# Side-chain swaps in a nanobody against PilI

The starting design is a 123-residue nanobody modelled against the protein PilI from Pseudomonas aeruginosa, which it meets with all three CDR loops.

Target sequence: MSDVQTPFQLLVDIDQRCRRLAAGLPAQQEAVQSWSGIGFRMGGRFFVAPMGEVGEVLHEPRYTQLPGVKTWVKGVANVRGRLLPIMDLCGFLGTELSPLRKQRRVLVVEHLDVFAGLIVDEVFGMQHFPVDTFSEQLPPLEAALQPFIHGVFHREQPWLVFSPHALAQHQGFLDVAV

Starting binder: DVQLVESGGGLVQAGGSLRLSCAASGFTLGNAFSYWGRQAPGKGREWVSGILEGSGLIYYASSVKGRFTISRDNAKNTLYLQMNNLKPEDTALYYCATIYPSPDDPDALEQYWGQGTQVTVSS

Folding the sequences together gives this model.
């Protein structure tokens, strides 16, 4: 947001803040804190998942289809001897995966006895945001996406904070049967 | 080497209950996706219920949801299907099946199924 203060009002405001801080608090210089998450893309939008909510990122594995599941449940894959259910997150949200198959990645999520791999269009790796760029005021969002978005970081474009843990608790995601 | 053996089928009156068992040998069910299927006379196979407990995957066909419960006892290496409020249309050969990580190839999956146990529900 633009600053509308005049130069004189800005000087007065700085002076008043210094007096309050010197009187009530020890003199400390605060650095802007950084928040980090795993950046990814779905349906032309940019998202970031909190670091603790994604266990690992995989290339899309070969998977075997399961009987009687919704189309966004792609199947199960052998990941180092453990079966990982593979879910098309774009399909679950009512969009389509990008045709660029080589860019696709799988976000592995383990939370409250849910263990699943989420196919997304692209993963950018760790992203860092100054916490002062965060807002709880979301842009217009589809109803399907709304339950999973905790906020937004503003850079060249918005980065929506997507919670895989919220997804893992969501009954629509847990209800896999056709 | 790998075997799935179903038991617990039989004749039951409508409204009754049965518990099917599927004893596994040659591999550990706890690492497998397991399901029950059935085949009625003159009809194709249909799925009934599936489980991969360590992942939160437990699901049922709409025709049996609320009446059937799939479960597993890892100590006995046995899959179960508790069937309540049985109906004549539940009459079928019931079989268990698994998808299991291959012990010989870390990227491969093996699929096994049993011979089945007959369930007959009289009206």
């Amino acid at each position: 947001m633009s600053d509308v203060q005049t130069p004189f009002q800005l000087l007065v405001d700085i002076d008043q803040r210094c007096r309050r801080l010197a009187a009530g608090l020890p003199a400390q210089q605060e650095a802007v804190q950084s928040w980090s998450g795993i950046g990814f893309r779905m349906g032309g939008r940019f998202f970031v998942a909190p670091m603790g909510e994604v266990g690992e990122v995989l290339h899309e594995p070969r998977y075997t289809q399961l009987p009687g599941v919704k189309t966004w449940v792609k199947g199960v894959a052998n990941v180092r001897g453990r079966l990982l259910p593979i879910m098309d997150l774009c399909g679950f949200l009512g969009t389509e995966l990008s045709p660029l198959r080589k860019q696709r990645r799988v976000l592995v999520v383990e939370h409250l006895d849910v263990f699943a791999g989420l196919i997304v269009d692209e993963v950018f790796g760790m992203q860092h945001f100054p916490v002062d760029t965060f807002s709880e005021q979301l842009p217009p969002l589809e109803a399907a996406l709304q339950p999973f978005i905790h906020g937004v970081f503003h850079r060249e474009q918005p980065w929506l904070v997507f919670s895989p843990h919220a997804l893992a608790q969501h009954q629509g995601f847990l209800d896999v049967a056709v | 080497d790998v075997q799935l053996v179903e038991s617990g089928g039989g004749l039951v009156q409508a409204g009754g209950s049965l518990r099917l068992s599927c004893a596994a040998s040659g591999f550990t069910l706890g690492n497998a996706f397991s399901y029950w299927g059935r085949q009625a006379p003159g009809k194709g196979r249909e799925w009934v219920s599936g489980i991969l407990e360590g992942s939160g995957l437990i699901y049922y066909a709409s025709s049996v949801k609320g009446r059937f419960t799939i479960s597993r006892d890892n100590a006995k290496n046995t899959l179960y299907l508790q069937m309540n409020n049985l109906k004549p249309e539940d009459t079928a050969l019931y079989y268990c099946a698994t998808i299991y990580p291959s012990p010989d190839d870390p990227d491969a999956l093996e699929q096994y199924w049993g011979q089945g146990t007959q369930v007959t529900v009289s009206s």

Numbering is sequential along each chain and follows no antibody scheme. Binder Phe33, Tyr35, Trp47 and Tyr59 gather around the target loop from Leu66 to Val69. CDR2 also covers target Leu83, Pro85 and Phe115, while CDR3 hydrogen-bonds to target Asn78. Every structure and binding verdict here comes from computation, and none from measurement.

Each candidate carries swaps in the template, the best binder so far.

## Candidate 1: p.Leu29Ile + p.Gly54Ser + p.Ala108Ser

Q: Leu29 in CDR1 has no steady target contact, Gly54 in CDR2 grazes target Arg82, Asp113 and Phe115, and Ala108 in CDR3 makes a backbone hydrogen bond to target Asn78. What's the likely effect of these swaps?

A: Likely a slight gain in binding, and this becomes the template. All three positions keep their contact patterns, which leaves the gain unexplained.

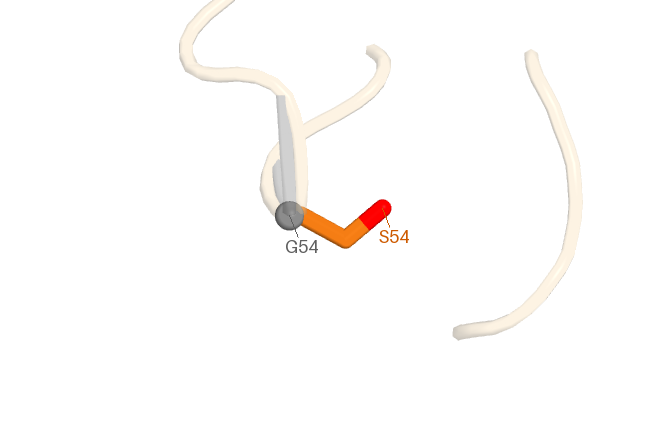
The p.Gly54Ser swap, old residue gray and new orange, with no target residue (blue in other close-ups) near enough to draw. Each close-up shows one of several predicted models, with close polar atoms joined by dashes; the text follows the consensus of the predictions, so the two can differ.

## Candidate 2: p.Tyr59Trp + p.Ser102Asn

Q: Tyr59 in CDR2 hydrogen-bonds to the backbone of target Pro67 and rests against target Gly68, Val69, Val176 and Ala177. Ser102 in CDR3 skims target Asn78. If these swaps were made, would binding suffer?

A: Yes, predicted binding would suffer badly, so the template stays. Trp59 reaches target Leu66 but loses the Pro67 bond and Gly68 contact, while Asn102 still only skims Asn78. Several neighboring contacts shift too. The bulkier indole, lacking tyrosine's hydroxyl, probably fits this loop poorly.

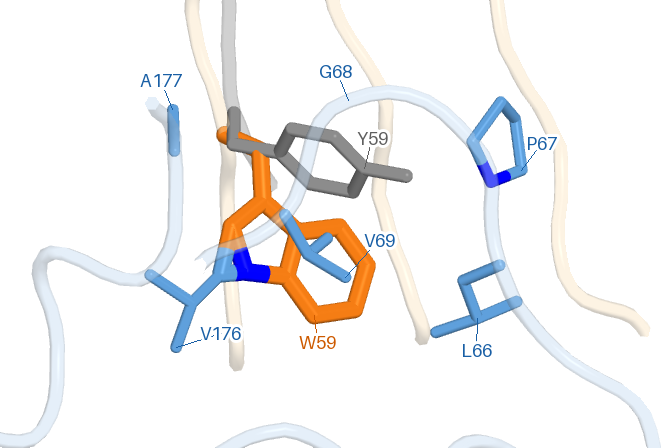
The p.Tyr59Trp swap with target Leu66 to Val69, Val176 and Ala177.

## Candidate 3: p.Asn31Asp + p.Ser108Ala

Q: Asn31 in CDR1 brushes target Leu83, and Ser108 makes a backbone hydrogen bond to target Asn78. Do these swaps reduce affinity?

A: No, predicted affinity seems steady, and the template is unchanged. Both contacts persist, plausibly because position 31 is peripheral and a backbone bond needs no serine hydroxyl.

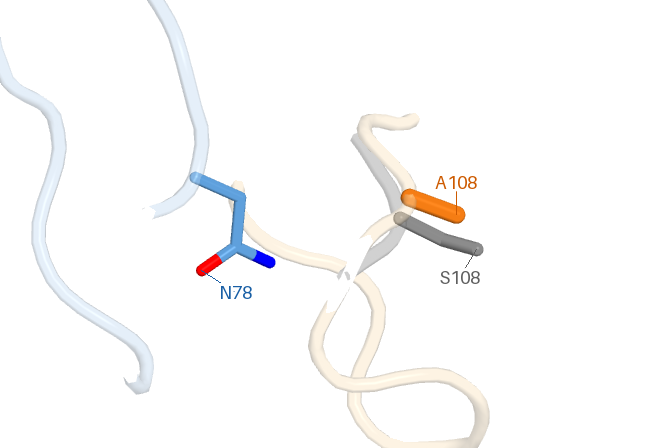
The p.Ser108Ala swap beside target Asn78.

## Candidate 4: p.Asn31Asp + p.Leu109Thr

Q: Asn31 brushes target Leu83, while Leu109 in CDR3 lies against target Val76, Asn78 and Leu83. What is the expected binding outcome relative to the template?

A: Likely improved, and both swaps carry forward. Thr109 trades leucine's packing for a hydrogen bond to target Thr64, and Asp31 remains peripheral. Since Asp31 also appears in the neutral candidate 3, the small polar threonine is the likelier cause, though it is never tested alone.

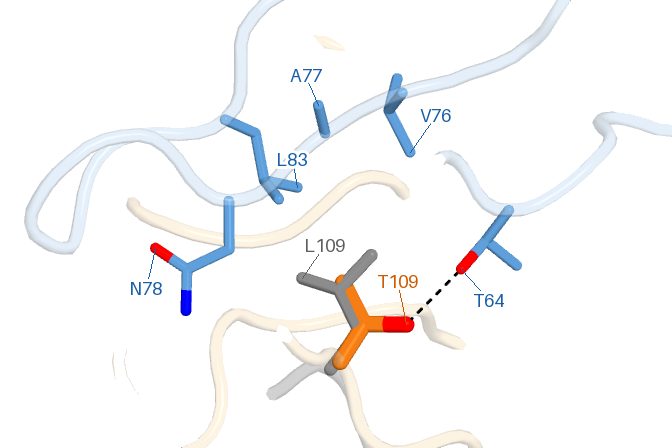
The p.Leu109Thr swap with target Thr64, Val76, Ala77, Asn78 and Leu83.

## Candidate 5: p.Ile99Trp + p.Asp105Gln

Q: In CDR3, Ile99 contacts target Thr64, and Asp105 makes a backbone hydrogen bond to target Asn78. Up, down or flat: how does binding move?

A: Flat, by prediction, so the template stands. Trp99 keeps target Thr64 and hydrogen-bonds to the backbone of Gln65. Gln105 loses the Asn78 bond, but binder Ser102 gains one, and binder Ser108 bonds to target Arg62. These changes may offset one another.

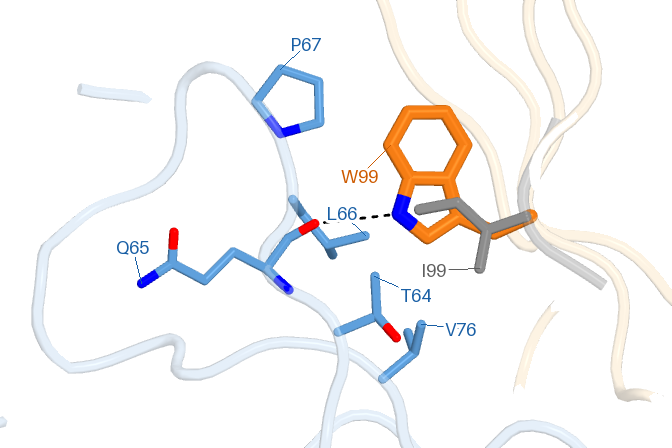
The p.Ile99Trp swap with target Thr64 to Pro67 and Val76.

## Candidate 6: p.Phe33Met + p.Asp105His + p.Pro106Gln

Q: Phe33 in CDR1 sits on target Leu66 and Pro67. Asp105 and Pro106 in CDR3 make backbone hydrogen bonds to target Asn78. Will these swaps let the binder engage more strongly?

A: No, slightly less strongly in the model, and the template stays. His105 and Gln106 keep their bonds, but Met33 loses target Pro67. Binder Tyr59 settles onto that proline, and framework Trp47 leaves target Gly68. An aromatic ring may cover proline better than flexible methionine does.

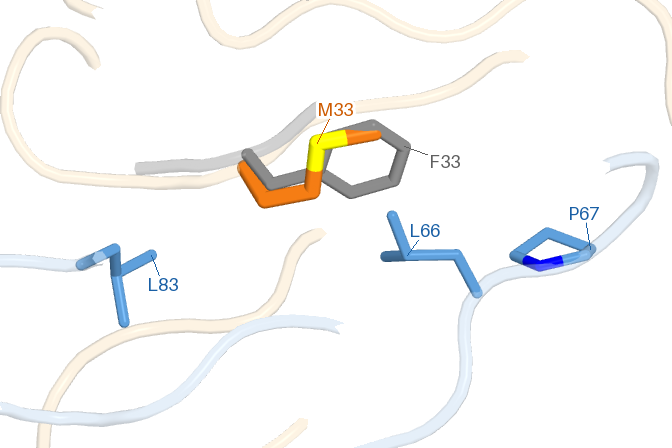
The p.Phe33Met swap with target Leu66, Pro67 and Leu83.

## Candidate 7: p.Ser55Val + p.Pro101His

Q: Ser55 in CDR2 nestles against target Pro85 and Phe115, bonding backbone to backbone with the latter. Pro101 in CDR3 meets target Asn78, Gly81 and Leu83. What's the likely effect of swapping both?

A: Likely a loss in binding, so neither is kept. Val55 retains the packing without the bond, and His101 loses target Leu83. Among other shifts, binder Leu52 leaves target Pro85. Either larger side chain could be crowding a close fit.

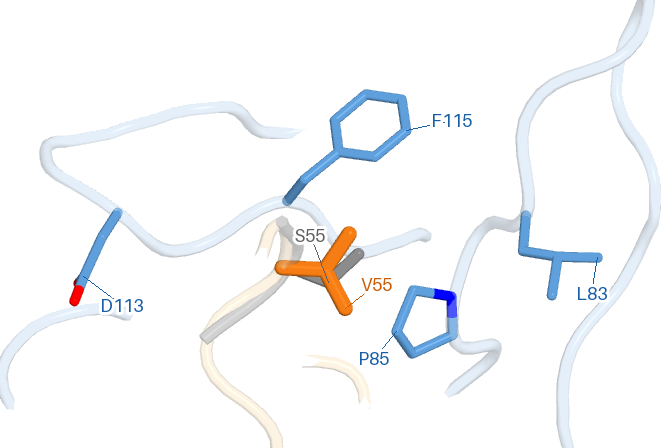
The p.Ser55Val swap with target Leu83, Pro85, Asp113 and Phe115.

## Candidate 8: p.Phe33Tyr + p.Ser55Met

Q: Phe33 covers target Leu66 and Pro67, and Ser55 contacts target Pro85 and bonds to Phe115. If these swaps were made, would binding suffer?

A: Yes, binding is predicted to suffer, and the template holds. Tyr33 keeps both contacts. Met55 stretches to target Met87, Val114 and Phe173, ceding the Phe115 bond to binder Ser54, while binder Gly56 and Tyr59 lose their hydrogen bonds. The long side chain probably displaces CDR2.

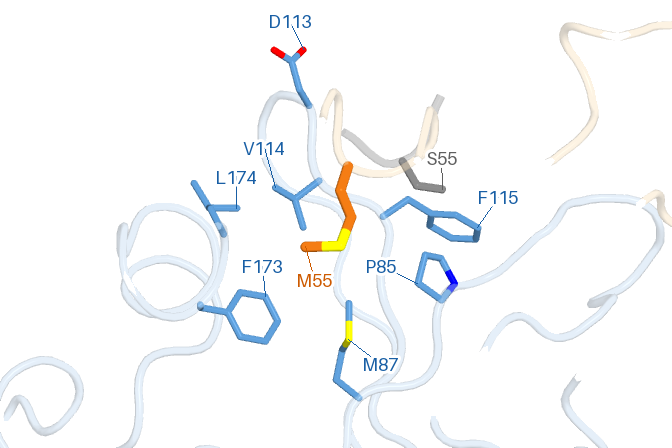
The p.Ser55Met swap with target residues including Pro85, Met87, Val114, Phe115 and Phe173.

## Candidate 9: p.Glu53Lys + p.Gly56His

Q: In CDR2, Glu53 grazes target Asp113, and Gly56 bonds to it backbone to backbone. Do these swaps reduce affinity?

A: No, computed affinity seems steady, and the template remains. His56 keeps the bond and adds target Val114. Binder Ser55 exchanges one kind of hydrogen bond to target Phe115 for another. Lys53 hardly reaches Asp113, which may be why reversing the charge brings no evident benefit.

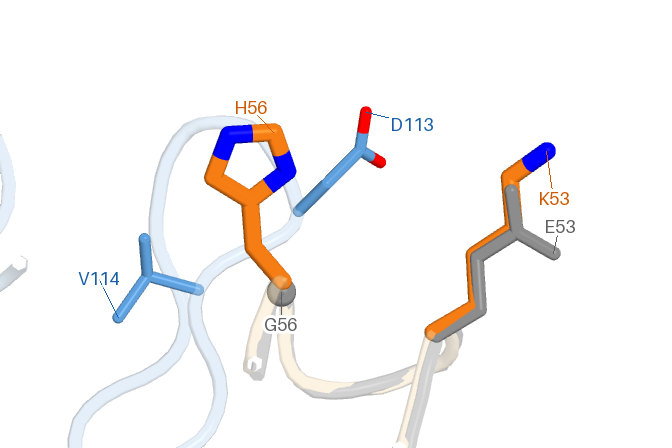
The p.Glu53Lys + p.Gly56His swaps with target Asp113 and Val114.

## Candidate 10: p.Ser55Ala + p.Ser102Pro

Q: Ser55 lies against target Pro85 and Phe115, with a backbone bond to the latter, and Ser102 skims target Asn78. What is the expected binding outcome relative to the template?

A: Likely a little improved, making this the new template. Ala55 preserves both packing and bond, so the hydroxyl appears dispensable. Pro102 gains a backbone hydrogen bond to target Asn78, perhaps by stiffening CDR3. Either swap could supply the gain.

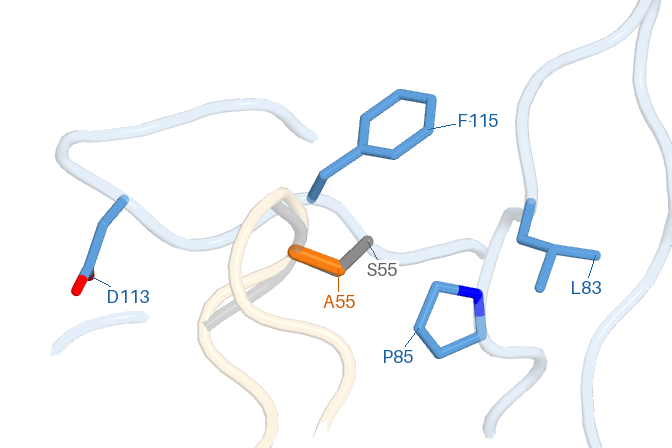
The p.Ser55Ala swap with target Leu83, Pro85, Asp113 and Phe115.

## Candidate 11: p.Phe33Val + p.Tyr59Met

Q: Phe33 and Tyr59 together hold target Leu66 to Val69, and Tyr59 also meets target Val176 and Ala177. Up, down or flat: how does binding move?

A: Sharply down in the prediction, so the template stays. Val33 keeps target Leu66 but exchanges Pro67 for Val76 and Leu83. Met59 retains only target Val176 and Ala177, and binder Ala55 loses its backbone bond. Removing both rings probably releases the target loop.

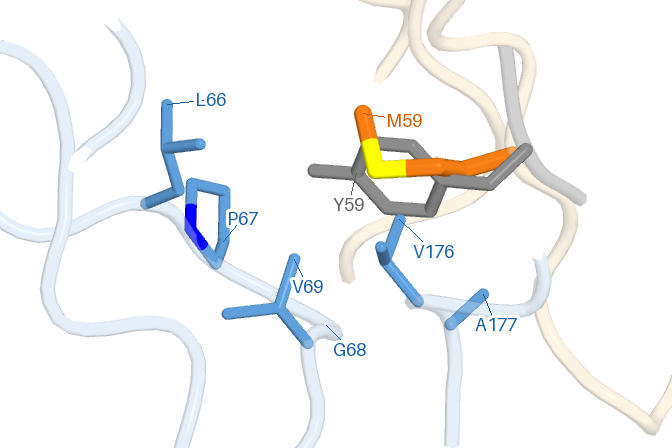
The p.Tyr59Met swap with target Leu66 to Val69, Val176 and Ala177.

## Candidate 12: p.Ile99Trp + p.Pro106Asn

Q: Ile99 now rests on target Thr64 and Val76, while Pro106 only brushes target Asn78, Val79 and Arg80. Will these swaps let the binder engage more strongly?

A: No, about as strongly in the model, and neither is kept. Trp99 again bonds to target Gln65 but gives up Val76, and Asn106 bonds to the backbone of target Arg80. The new hydrogen bonds may merely replace bonds to water.

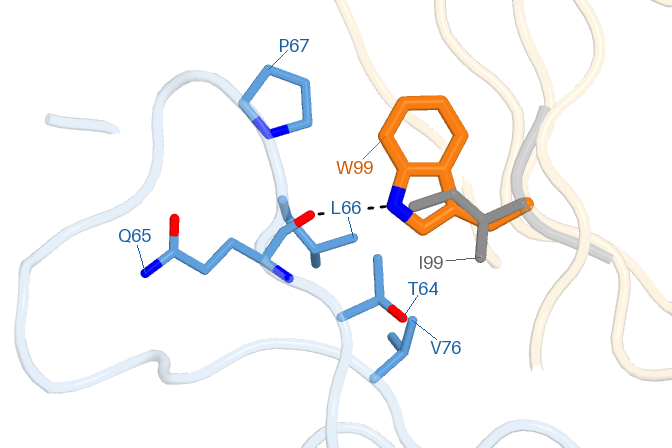
The p.Ile99Trp swap beside target Thr64 to Pro67 and Val76.

## Candidate 13: p.Asp107Tyr + p.Ser108Gly

Q: In CDR3, Asp107 grazes target Asn78, to which Ser108 makes a backbone hydrogen bond. What's the likely effect of these swaps?

A: Likely no real change in binding, so the template stands. Tyr107 leans on target Arg80, binder Pro106 gains a backbone bond to that arginine, and Gly108 keeps its bond. Glycine's flexibility might offset the added contacts.

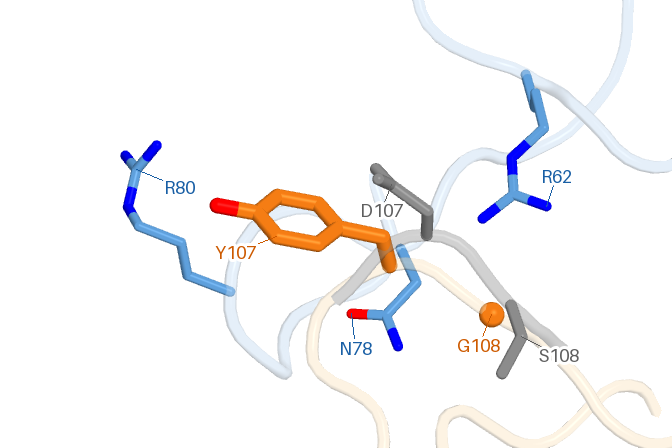
The p.Asp107Tyr + p.Ser108Gly swaps with target Arg62, Asn78 and Arg80.

## Candidate 14: p.Asp107Glu + p.Ser108Gly

Q: Asp107 again starts at the edge of target Asn78, with Ser108 bonded to it. If these swaps were made, would binding suffer?

A: No, it is expected to hold steady, and the template is unchanged. Glu107 makes a backbone hydrogen bond to target Arg62, Gly108 keeps its bond, and binder Pro106 again bonds to target Arg80. This stretch seems to depend little on its side chains.

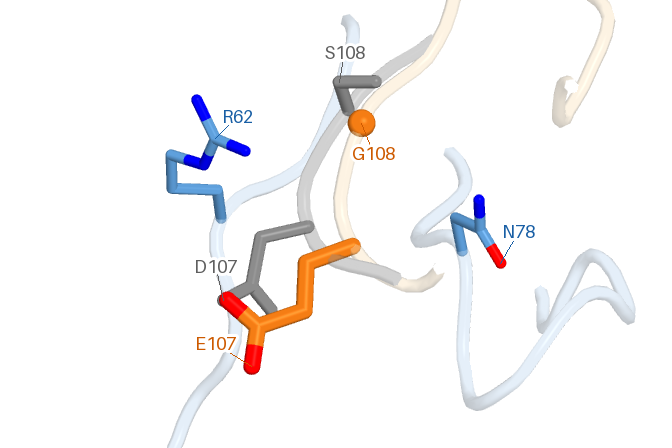
The p.Asp107Glu + p.Ser108Gly swaps with target Arg62 and Asn78.

## The final design and what PilI wants

Candidate 10 is the overall best, with predicted binding far better than the start and a confidently modelled interface. It carries p.Leu29Ile + p.Asn31Asp + p.Gly54Ser + p.Ser55Ala + p.Ser102Pro + p.Ala108Ser + p.Leu109Thr.

Final binder: DVQLVESGGGLVQAGGSLRLSCAASGFTIGDAFSYWGRQAPGKGREWVSGILESAGLIYYASSVKGRFTISRDNAKNTLYLQMNNLKPEDTALYYCATIYPPPDDPDSTEQYWGQGTQVTVSS

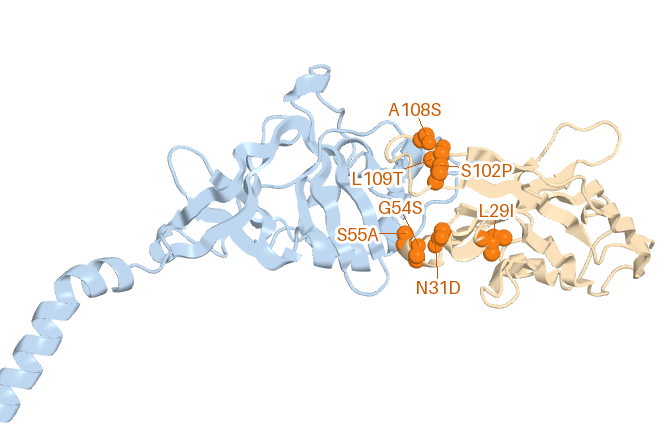
The final complex, target pale blue and binder pale orange, with side chains that differ from the start as orange spheres.

The predictions favor aromatic rings around target Pro67: phenylalanine at binder position 33, and tyrosine at 59, which both packs and hydrogen-bonds. They favor a small residue at binder position 55, alanine or serine, letting CDR2 pair with the backbone of target Asp113 and Phe115. In CDR3 they favor prolines at 101 and 102, backbone bonds to target Asn78, and threonine at 109 facing target Thr64.

Because the swaps come in groups, blame for any single one is an inference. Still, the predictions argue against tryptophan or methionine at binder position 59, non-aromatic residues at 33, and valine or methionine at 55. Extra contacts from binder positions 56, 99, 106 and 107 bring no clear predicted gain.